The target is a CopG family ribbon-helix-helix protein from Brevundimonas sp. SPF441.

Target sequence: MSDKTHANVAARLPQSVIAGLKAEREALGLRSVSAVVERRLQRCVANGFAAGISRQPLSGSRVDLAFKRHFVDALKEIAKDQQADLGSLIYSATADLRAPSRLEGVSTRSHLSADLSGARAA

Starting nanobody, numbered sequentially along the chain: QVQLVESGGGLVQAGGSLRLSCAASRRGNTIIEIAWFRQAPGKEREFVAKINLLTDSTTYGDSVKGRFTISRDNAEYLVYLQMDSLKPEDTAVYYCAARVFPMGRRSPGEYDYWGQGTQVTVSS

The predicted pose of the binder on its target:
């Protein structure tokens, strides 16, 4: 039986970004690249996209991500209000300059901290 | 622009229950979080509960944990605060507040819009 609690979405991401997301997944002990991207999207939506929302690059590789359905529904609403597409929101969250530098091919270590401080401010 | 309207307040005996509603309407902004605050006369405004509308994650203030439940209607921006085991010290004006995207003039962690409040009075 298919899992109806989740939906698949796609984004085009540069290979260097994809490699960085995989490294971030390992450093943070997260189950999937989708979890890394979800965490980044939550931070950007709550605190703003540091460089705004940029179009996903046409030359990027297609990455399929799975999120909870209500999260996808909320992101689609945001994209519609911002006259953007969902892939561009995802791309912009992975390119957010306030994100840890380890995403851009930087070597990761087990001691790298996750950015959980923003969530506590609520 | 966002408007928030609280309802469901009233007078209740200690040990009783009330259900507050926060009805949100919006133009041009996406509501990403709804929170409840309360303020009793002569006291500072106190955080009660919040719900992240992107994830359904909830957080409660220590004084209400285990007695209050925040929830939402999937089809609308309608958020509820179920208040059980009410005590006289729960007497206050209850406000709902919203964080939106894009973030307005607020600092991170602050709320962009506030309702007018609804009175809850718990008699002994």
């Amino acid at each position: 039986m298919s899992d109806k609690t989740h939906a698949n979405v796609a984004a085009r991401l540069p290979q260097s970004v994809i490699a960085g997301l995989k490294a971030e997944r390992e450093a943070l002990g997260l189950r999937s690249v989708s979890a890394v991207v979800e965490r980044r999207l939550q931070r950007c939506v709550a605190n703003g996209f540091a460089a705004g929302i940029s179009r996903q690059p046409l030359s990027g590789s297609r990455v399929d991500l799975a999120f909870k359905r209500h999260f996808v529904d909320a992101l689609k609403e945001i994209a519609k209000d911002q006259q953007a597409d969902l892939g561009s929101l995802i791309y912009s969250a992975t390119a957010d300059l306030r994100a840890p530098s380890r995403l851009e091919g930087v070597s990761t270590r087990s001691h790298l901290s996750a950015d959980l401080s923003g969530a506590r401010a609520a | 622009q966002v408007q928030l309207v609280e309802s469901g307040g009233g007078l209740v005996q200690a040990g009783g229950s009330l259900r507050l509603s926060c009805a949100a309407s919006r133009r041009g902004n996406t509501i990403i979080e709804i929170a409840w605050f309360r303020q009793a006369p002569g006291k500072e405004r106190e955080f009660v509960a919040k719900i992240n509308l992107l994830t359904d994650s909830t957080t409660y203030g220590d004084s209400v944990k285990g007695r209050f439940t925040i929830s939402r209607d999937n089809a609308e921006y309608l958020v509820y605060l179920q208040m059980d085991s009410l005590k006289p010290e729960d007497t206050a004006v209850y406000y709902c507040a919203a964080r939106v995207f894009p973030m307005g003039r607020r600092s991170p962690g602050e709320y962009d819009y506030w309702g007018q409040g609804t009175q809850v009075t718990v008699s002994s």

Every structure and every change in binding described here is computed, not measured.

Do T30R, T55H and P102R together raise predicted affinity?

Prediction: No, they reduce it, and no reliable pose emerges. In the starting binder, Thr30 of CDR1 packs against target Ile78 and hydrogen-bonds to target Asp81. Thr55 of CDR2 rests on the target's Gln42, and Pro102 of CDR3 on its Gln82. Larger replacements may crowd these sites, though their separate effects are unknown.

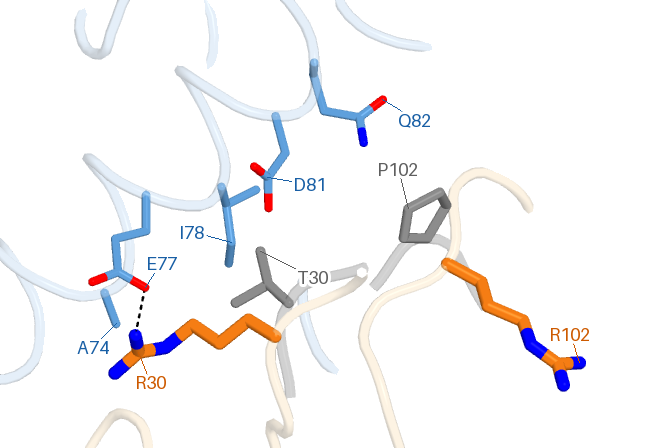
T30R and P102R near target Ile78, Asp81 and Gln82, with old side chains gray, new ones orange and target residues blue. These views use one predicted model apiece and draw its polar contacts as dashes; the discussion ignores those that don't recur across predictions.

Is the K50T, F101I, G109R variant expected to bind worse than the running best?

Prediction: Yes, far worse, with no dependable pose. Binder Lys50 and Gly109 have no steady target contact, but Phe101 in CDR3 packs against target Val45, Phe49, Ile53, Ile78 and Gln82. Isoleucine keeps the hydrophobicity but probably cannot fill this patch as the flat ring does.

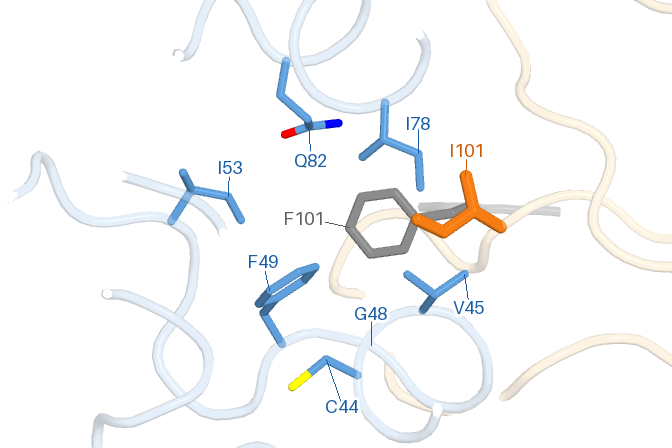
F101I among target Val45, Phe49, Ile53, Ile78 and Gln82.

Would you tell me whether the R26E, D56A, P108Y variant is modelled to bind more tightly or more loosely than the running best?

Prediction: Much more loosely, and it cannot be placed with confidence. Arg26 in CDR1 forms salt bridges with target Glu77 and Asp81, so a glutamate there would likely be repelled. Alanine also shortens the CDR2 side chain lying against target His70, while binder Pro108 has no steady contact to lose.

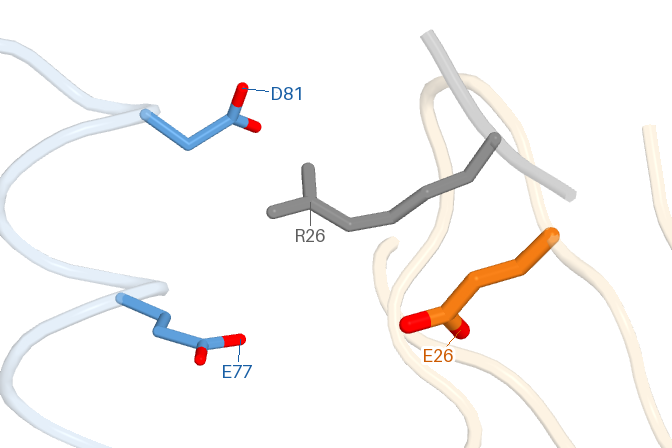
R26E beside target Glu77 and Asp81.

Are D56L, M103L and P108S likely to harm binding?

Prediction: No, they are likely beneficial, and this variant becomes the running best. Binder Leu56 packs on target His70 as the aspartate did, perhaps more favorably because no charge has to shed water. In CDR3, Leu103 grazes target Ala46 and Asn47 just as methionine did, and Ser108 makes no steady contact. Binder Arg106 loses its hydrogen bond to the target's Ala46 backbone, so the contacts do not readily explain the gain.

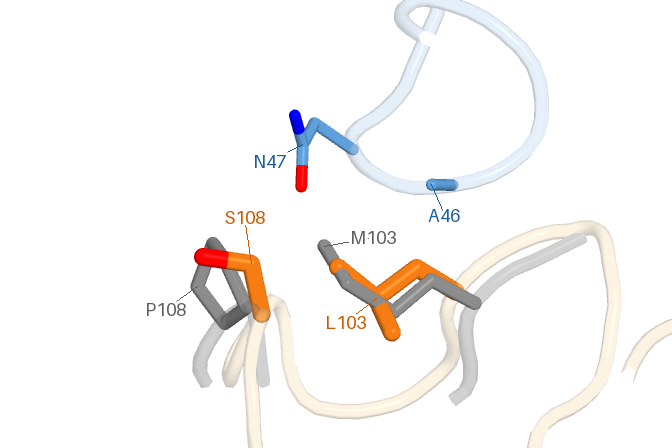
M103L and P108S, shown with target Ala46 and Asn47.

Is the combination I32L, L54I and F101N predicted to gain affinity?

Prediction: No, affinity falls sharply, and the pose is uncertain. Ile32 in CDR1 packs on target Val45, and Leu54 in CDR2 on target Val45, Phe71 and Ala74. Swapping their branching patterns may spoil the fit, while a small, polar Asn101 seems poorly suited to the phenylalanine's hydrophobic site.

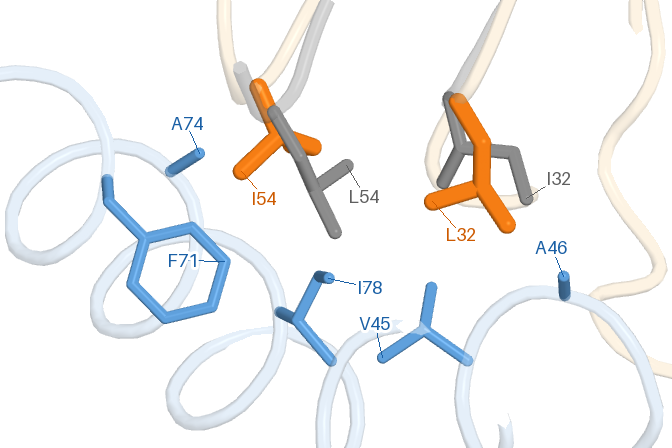
L54I and I32L, laid onto the earlier pose near target Val45, Phe71 and Ala74.

Does the I32L, L53I, F101A variant bind worse than the running best in the model?

Prediction: Yes, much worse, without a trustworthy pose. The binder's Leu53 in CDR2 only brushes target Ala74. The likelier costs are removing the binder's Phe101 ring and reshaping its Ile32, both of which cover target Val45.

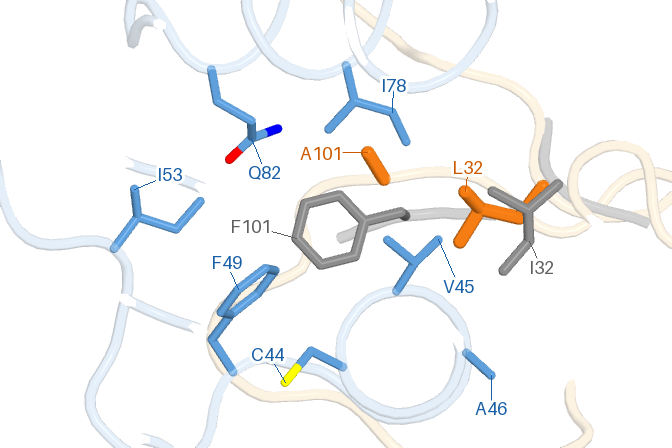
F101A and I32L near target Val45, Phe49, Ile53 and Ile78.

Should we expect tighter or looser binding from the N29L, L56G, P102T variant?

Prediction: Far looser, and the pose shifts. Binder residue 29 in CDR1 loses its faint contact with target Asp81, and Gly56 has no side chain to lay against target His70. Binder Thr102 gives up the proline's packing on target Gln82 and merely skims Gly48. New contacts from binder Arg99 to target Ala46, and from Leu103 to target Phe49, apparently do not compensate.

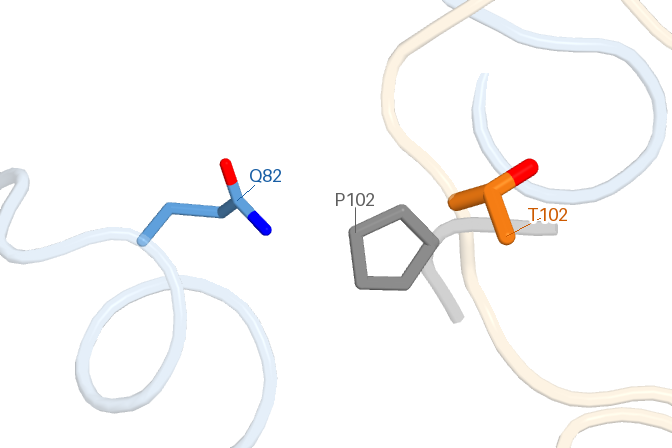
P102T beside target Gln82.

Are R26K, F101A and P102Q likely to be harmful to binding?

Prediction: Yes, likely harmful. In a shifted pose, binder Lys26 keeps the salt bridge to target Glu77 but not the one to Asp81. Of the phenylalanine's target partners, Ala101 retains only Ile78. Binder Gln102 trades packing on target Gln82 for a backbone hydrogen bond with Val45. Binder Ile32 and Leu103 gain packing on target Ala46 and Gln82 respectively, which may soften the loss of the ring.

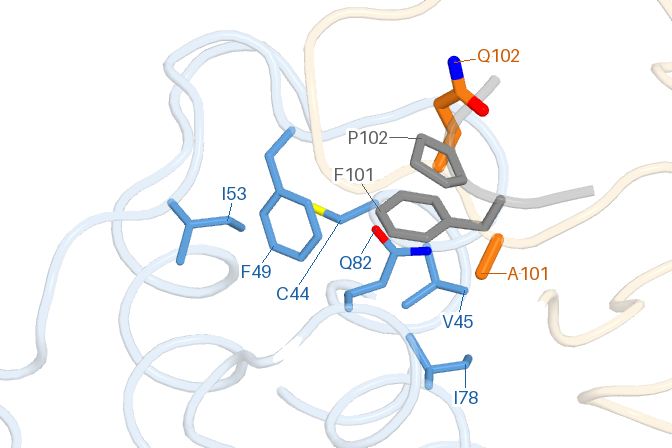
F101A and P102Q with target Val45, Phe49, Ile53, Ile78 and Gln82.

Do T55F, L56K and L103Y improve computed affinity?

Prediction: No, they reduce it greatly, leaving no reliable pose. Binder Thr55 fits against target Gln42, and its backbone hydrogen-bonds to His70, where Leu56 also packs. A bulky ring followed by a positive charge may disrupt this stretch of CDR2. Tyrosine also adds bulk where binder Leu103 skims target Ala46 and Asn47.

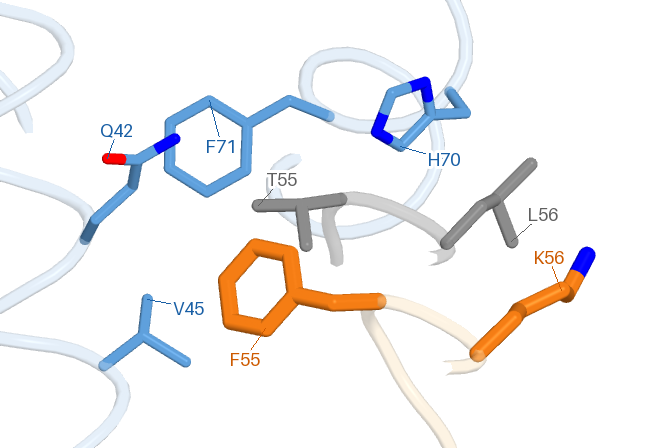
T55F and L56K near target Gln42, Val45, His70 and Phe71.

Is the R26T, I32R, L56F variant predicted to be a worse binder than the running best?

Prediction: Yes, by a wide margin, and its placement is unresolved. Threonine at binder position 26 cannot form salt bridges with target Glu77 and Asp81. Arg32 would bring a charge to the target's nonpolar Val45, and Phe56 a larger group to its His70. Any of these could contribute.

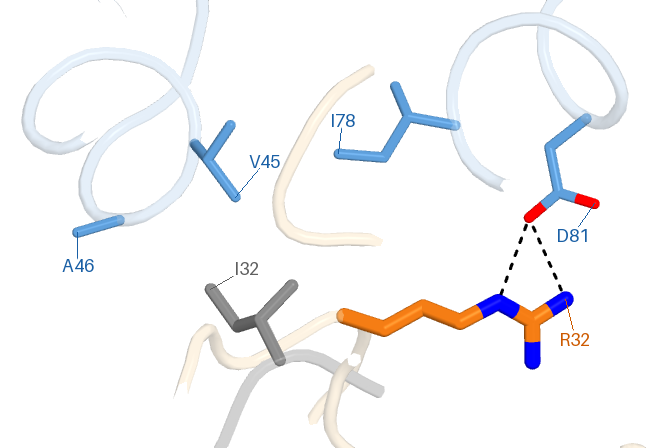
I32R near target Val45, Ala46, Ile78 and Asp81.

Could you say whether the T30V, L54S, F101W variant should bind more tightly or more loosely?

Prediction: Much more loosely, with no convincing pose. Binder Val30 lacks the hydroxyl that can hydrogen-bond to target Asp81, and Ser54 offers little to cover target Val45 and Phe71. Trp101 remains aromatic but may be too large, although the accompanying mutations prevent a separate verdict.

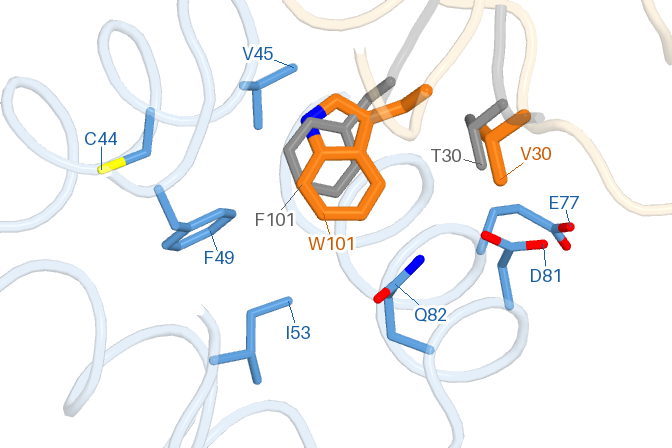
F101W and T30V near target Val45, Phe49, Asp81 and Gln82.

Are L54Y, L56I and S108R likely to hurt binding?

Prediction: Yes, likely very harmful, and the pose is again in doubt. Tyrosine may overfill the space binder Leu54 occupies between target Val45, Phe71 and Ala74. Ile56 branches closer to the backbone than leucine, which could alter its fit on target His70. Binder Ser108 has no steady contact.

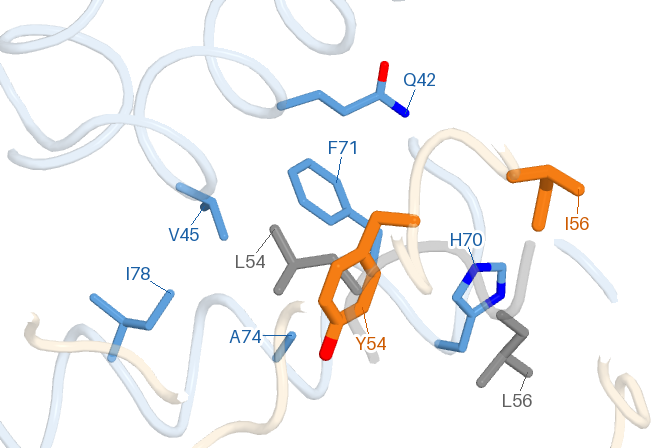
L54Y and L56I among target Gln42, Val45, His70, Phe71 and Ala74.

Are N29V, R99K and P102I, taken together, a predicted gain in affinity?

Prediction: Yes, affinity improves, and all three carry forward in the new running best. The mutated residues themselves touch little: Val29 still grazes target Asp81, Lys99 in CDR3 has no steady contact, and Ile102 leaves target Gln82 to brush Gly48. The gain may come from a shift in pose. Binder Leu103 now packs on target Ile53, and the backbones of binder Thr30 and Arg105 hydrogen-bond to target Asp81 and Gly48 respectively. Position 102 also left Gln82 in weaker variants, so that departure alone does not decide the outcome.

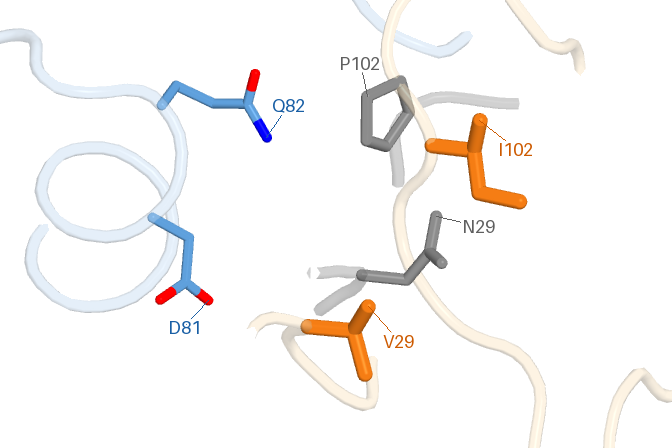
P102I and N29V with target Asp81 and Gln82.

Is the I32Y, L103R, S107P variant expected to bind worse than the running best?

Prediction: Yes, far worse, and no firm pose is found. Binder Ser107 in CDR3 now packs on target Ala46 and shares a backbone hydrogen bond with it, which proline, lacking an amide hydrogen, may disrupt. Binder Arg103 would put a charge beside target Ile53, and Tyr32 may crowd target Val45.

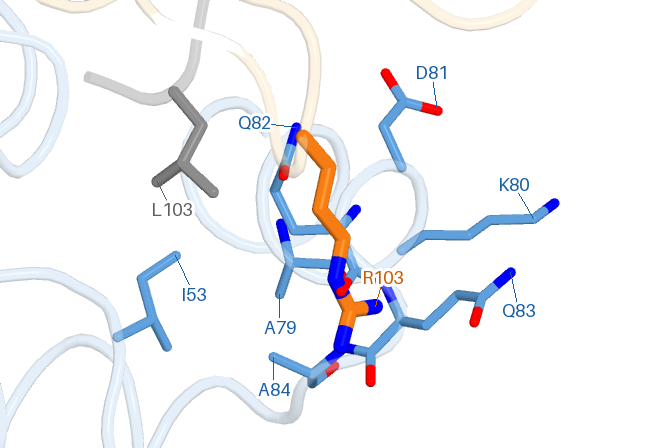
L103R, laid onto the earlier pose near target Ile53 and Gln82.

Does the model have the G28A, L103T, S107N variant binding more tightly or more loosely?

Prediction: More loosely. Binder Thr103 exchanges packing on target Ile53 for a hydrogen bond to Gln82, and Asn107 keeps the backbone bond to target Ala46 but no longer packs on it. In CDR1, Ala28 skims target Asp81 as glycine did, while Arg26 loses its packing on target Glu77. The new polar contact seems not to repay the lost packing.

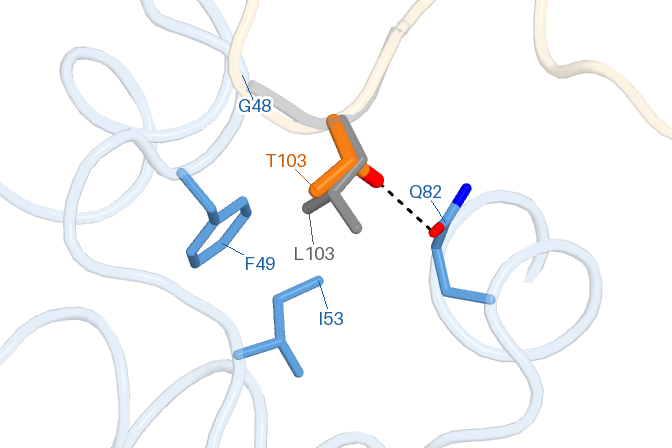
L103T among target Gly48, Phe49, Ile53 and Gln82.

Are R106P, S107L and S108T likely to be harmful to binding?

Prediction: No, likely beneficial, and they join the running best. Binder Leu107 preserves the backbone bond and packing with target Ala46 and also reaches Val45, plausibly extending the hydrophobic interface. Pro106 gives up the arginine's packing on target Asn47 but may stiffen CDR3, and Thr108 has no steady contact. Elsewhere, binder Thr30 gains a hydrogen bond to the target's Ile78 backbone, Leu54 trades target Ala74 for Gln42 and Leu75, and Arg105 loses its bond to target Gly48. Credit belongs to the mutations jointly.

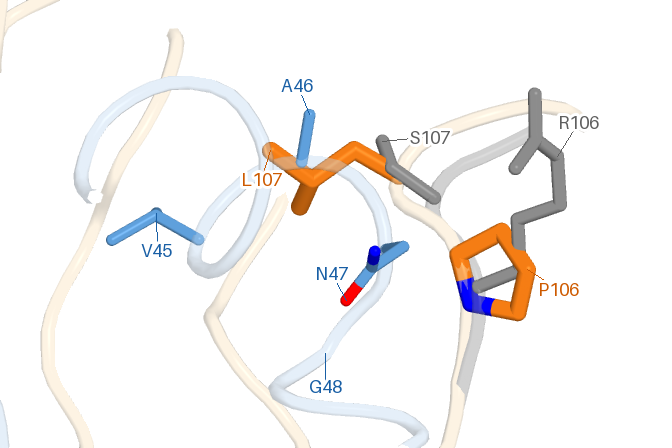
S107L and R106P beside target Val45, Ala46, Asn47 and Gly48, with the old binder laid onto the new pose.

Do G28Y, L56I and F101H raise modelled affinity?

Prediction: No, it drops steeply, with no reliable pose. Histidine is smaller and more polar than binder Phe101, so it probably fits less well among target Val45, Gly48, Phe49, Ile78 and Gln82. Binder Tyr28 adds bulk near target Asp81, and Ile56 reshapes the contact with target His70.

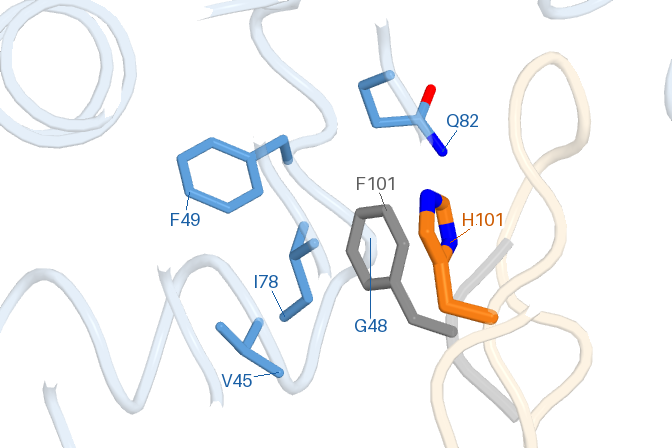
F101H, laid onto the earlier pose among target Val45, Gly48, Phe49, Ile78 and Gln82.

The best design overall carries N29V, D56L, R99K, P102I, M103L, R106P, S107L and S108T. It is predicted to bind far better than the starting nanobody, with a confidently modelled interface.

Final sequence: QVQLVESGGGLVQAGGSLRLSCAASRRGVTIIEIAWFRQAPGKEREFVAKINLLTLSTTYGDSVKGRFTISRDNAEYLVYLQMDSLKPEDTAVYYCAAKVFILGRPLTGEYDYWGQGTQVTVSS

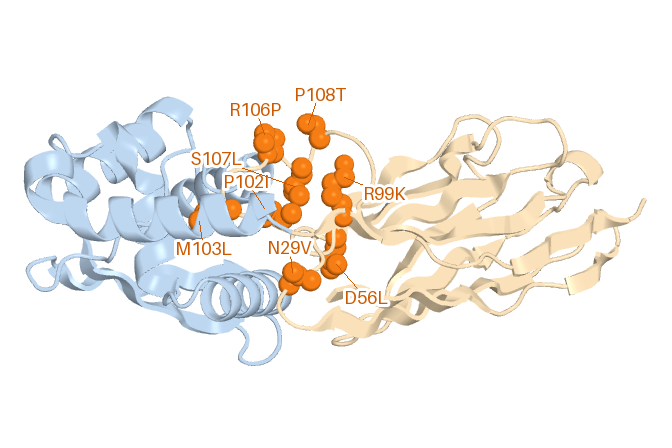
The final complex, with the target pale blue, the binder pale orange and side chains that differ from the start as orange spheres.

For this target, the predictions favor nonpolar side chains over the helical surface around its Val45, Phe71 and Ile78 and the loop holding its Phe49 and Ile53. Binder Phe101 is central, with Ile32 and Leu54 also covering Val45. Leucine suits binder position 56 against target His70, position 103 against Ile53, and position 107 against Val45 and Ala46. Binder Thr55 rests on target Gln42, and the CDR3 backbone at Gly104 and Leu107 hydrogen-bonds to target Gly48 and Ala46.

The acidic edge calls for polar partners: binder Arg26 and framework Tyr77 for target Glu77, and Thr30 for target Asp81.

The predictions argue against removing the positive charge at binder position 26, putting charged or polar groups on the hydrophobic patch, or adding bulk at positions 30, 32, 54 and 55. Every variant that replaces Phe101, Ile32 or Leu54 fares worse, even with a similar residue. Because mutations always come in groups, these preferences for individual positions remain inferences.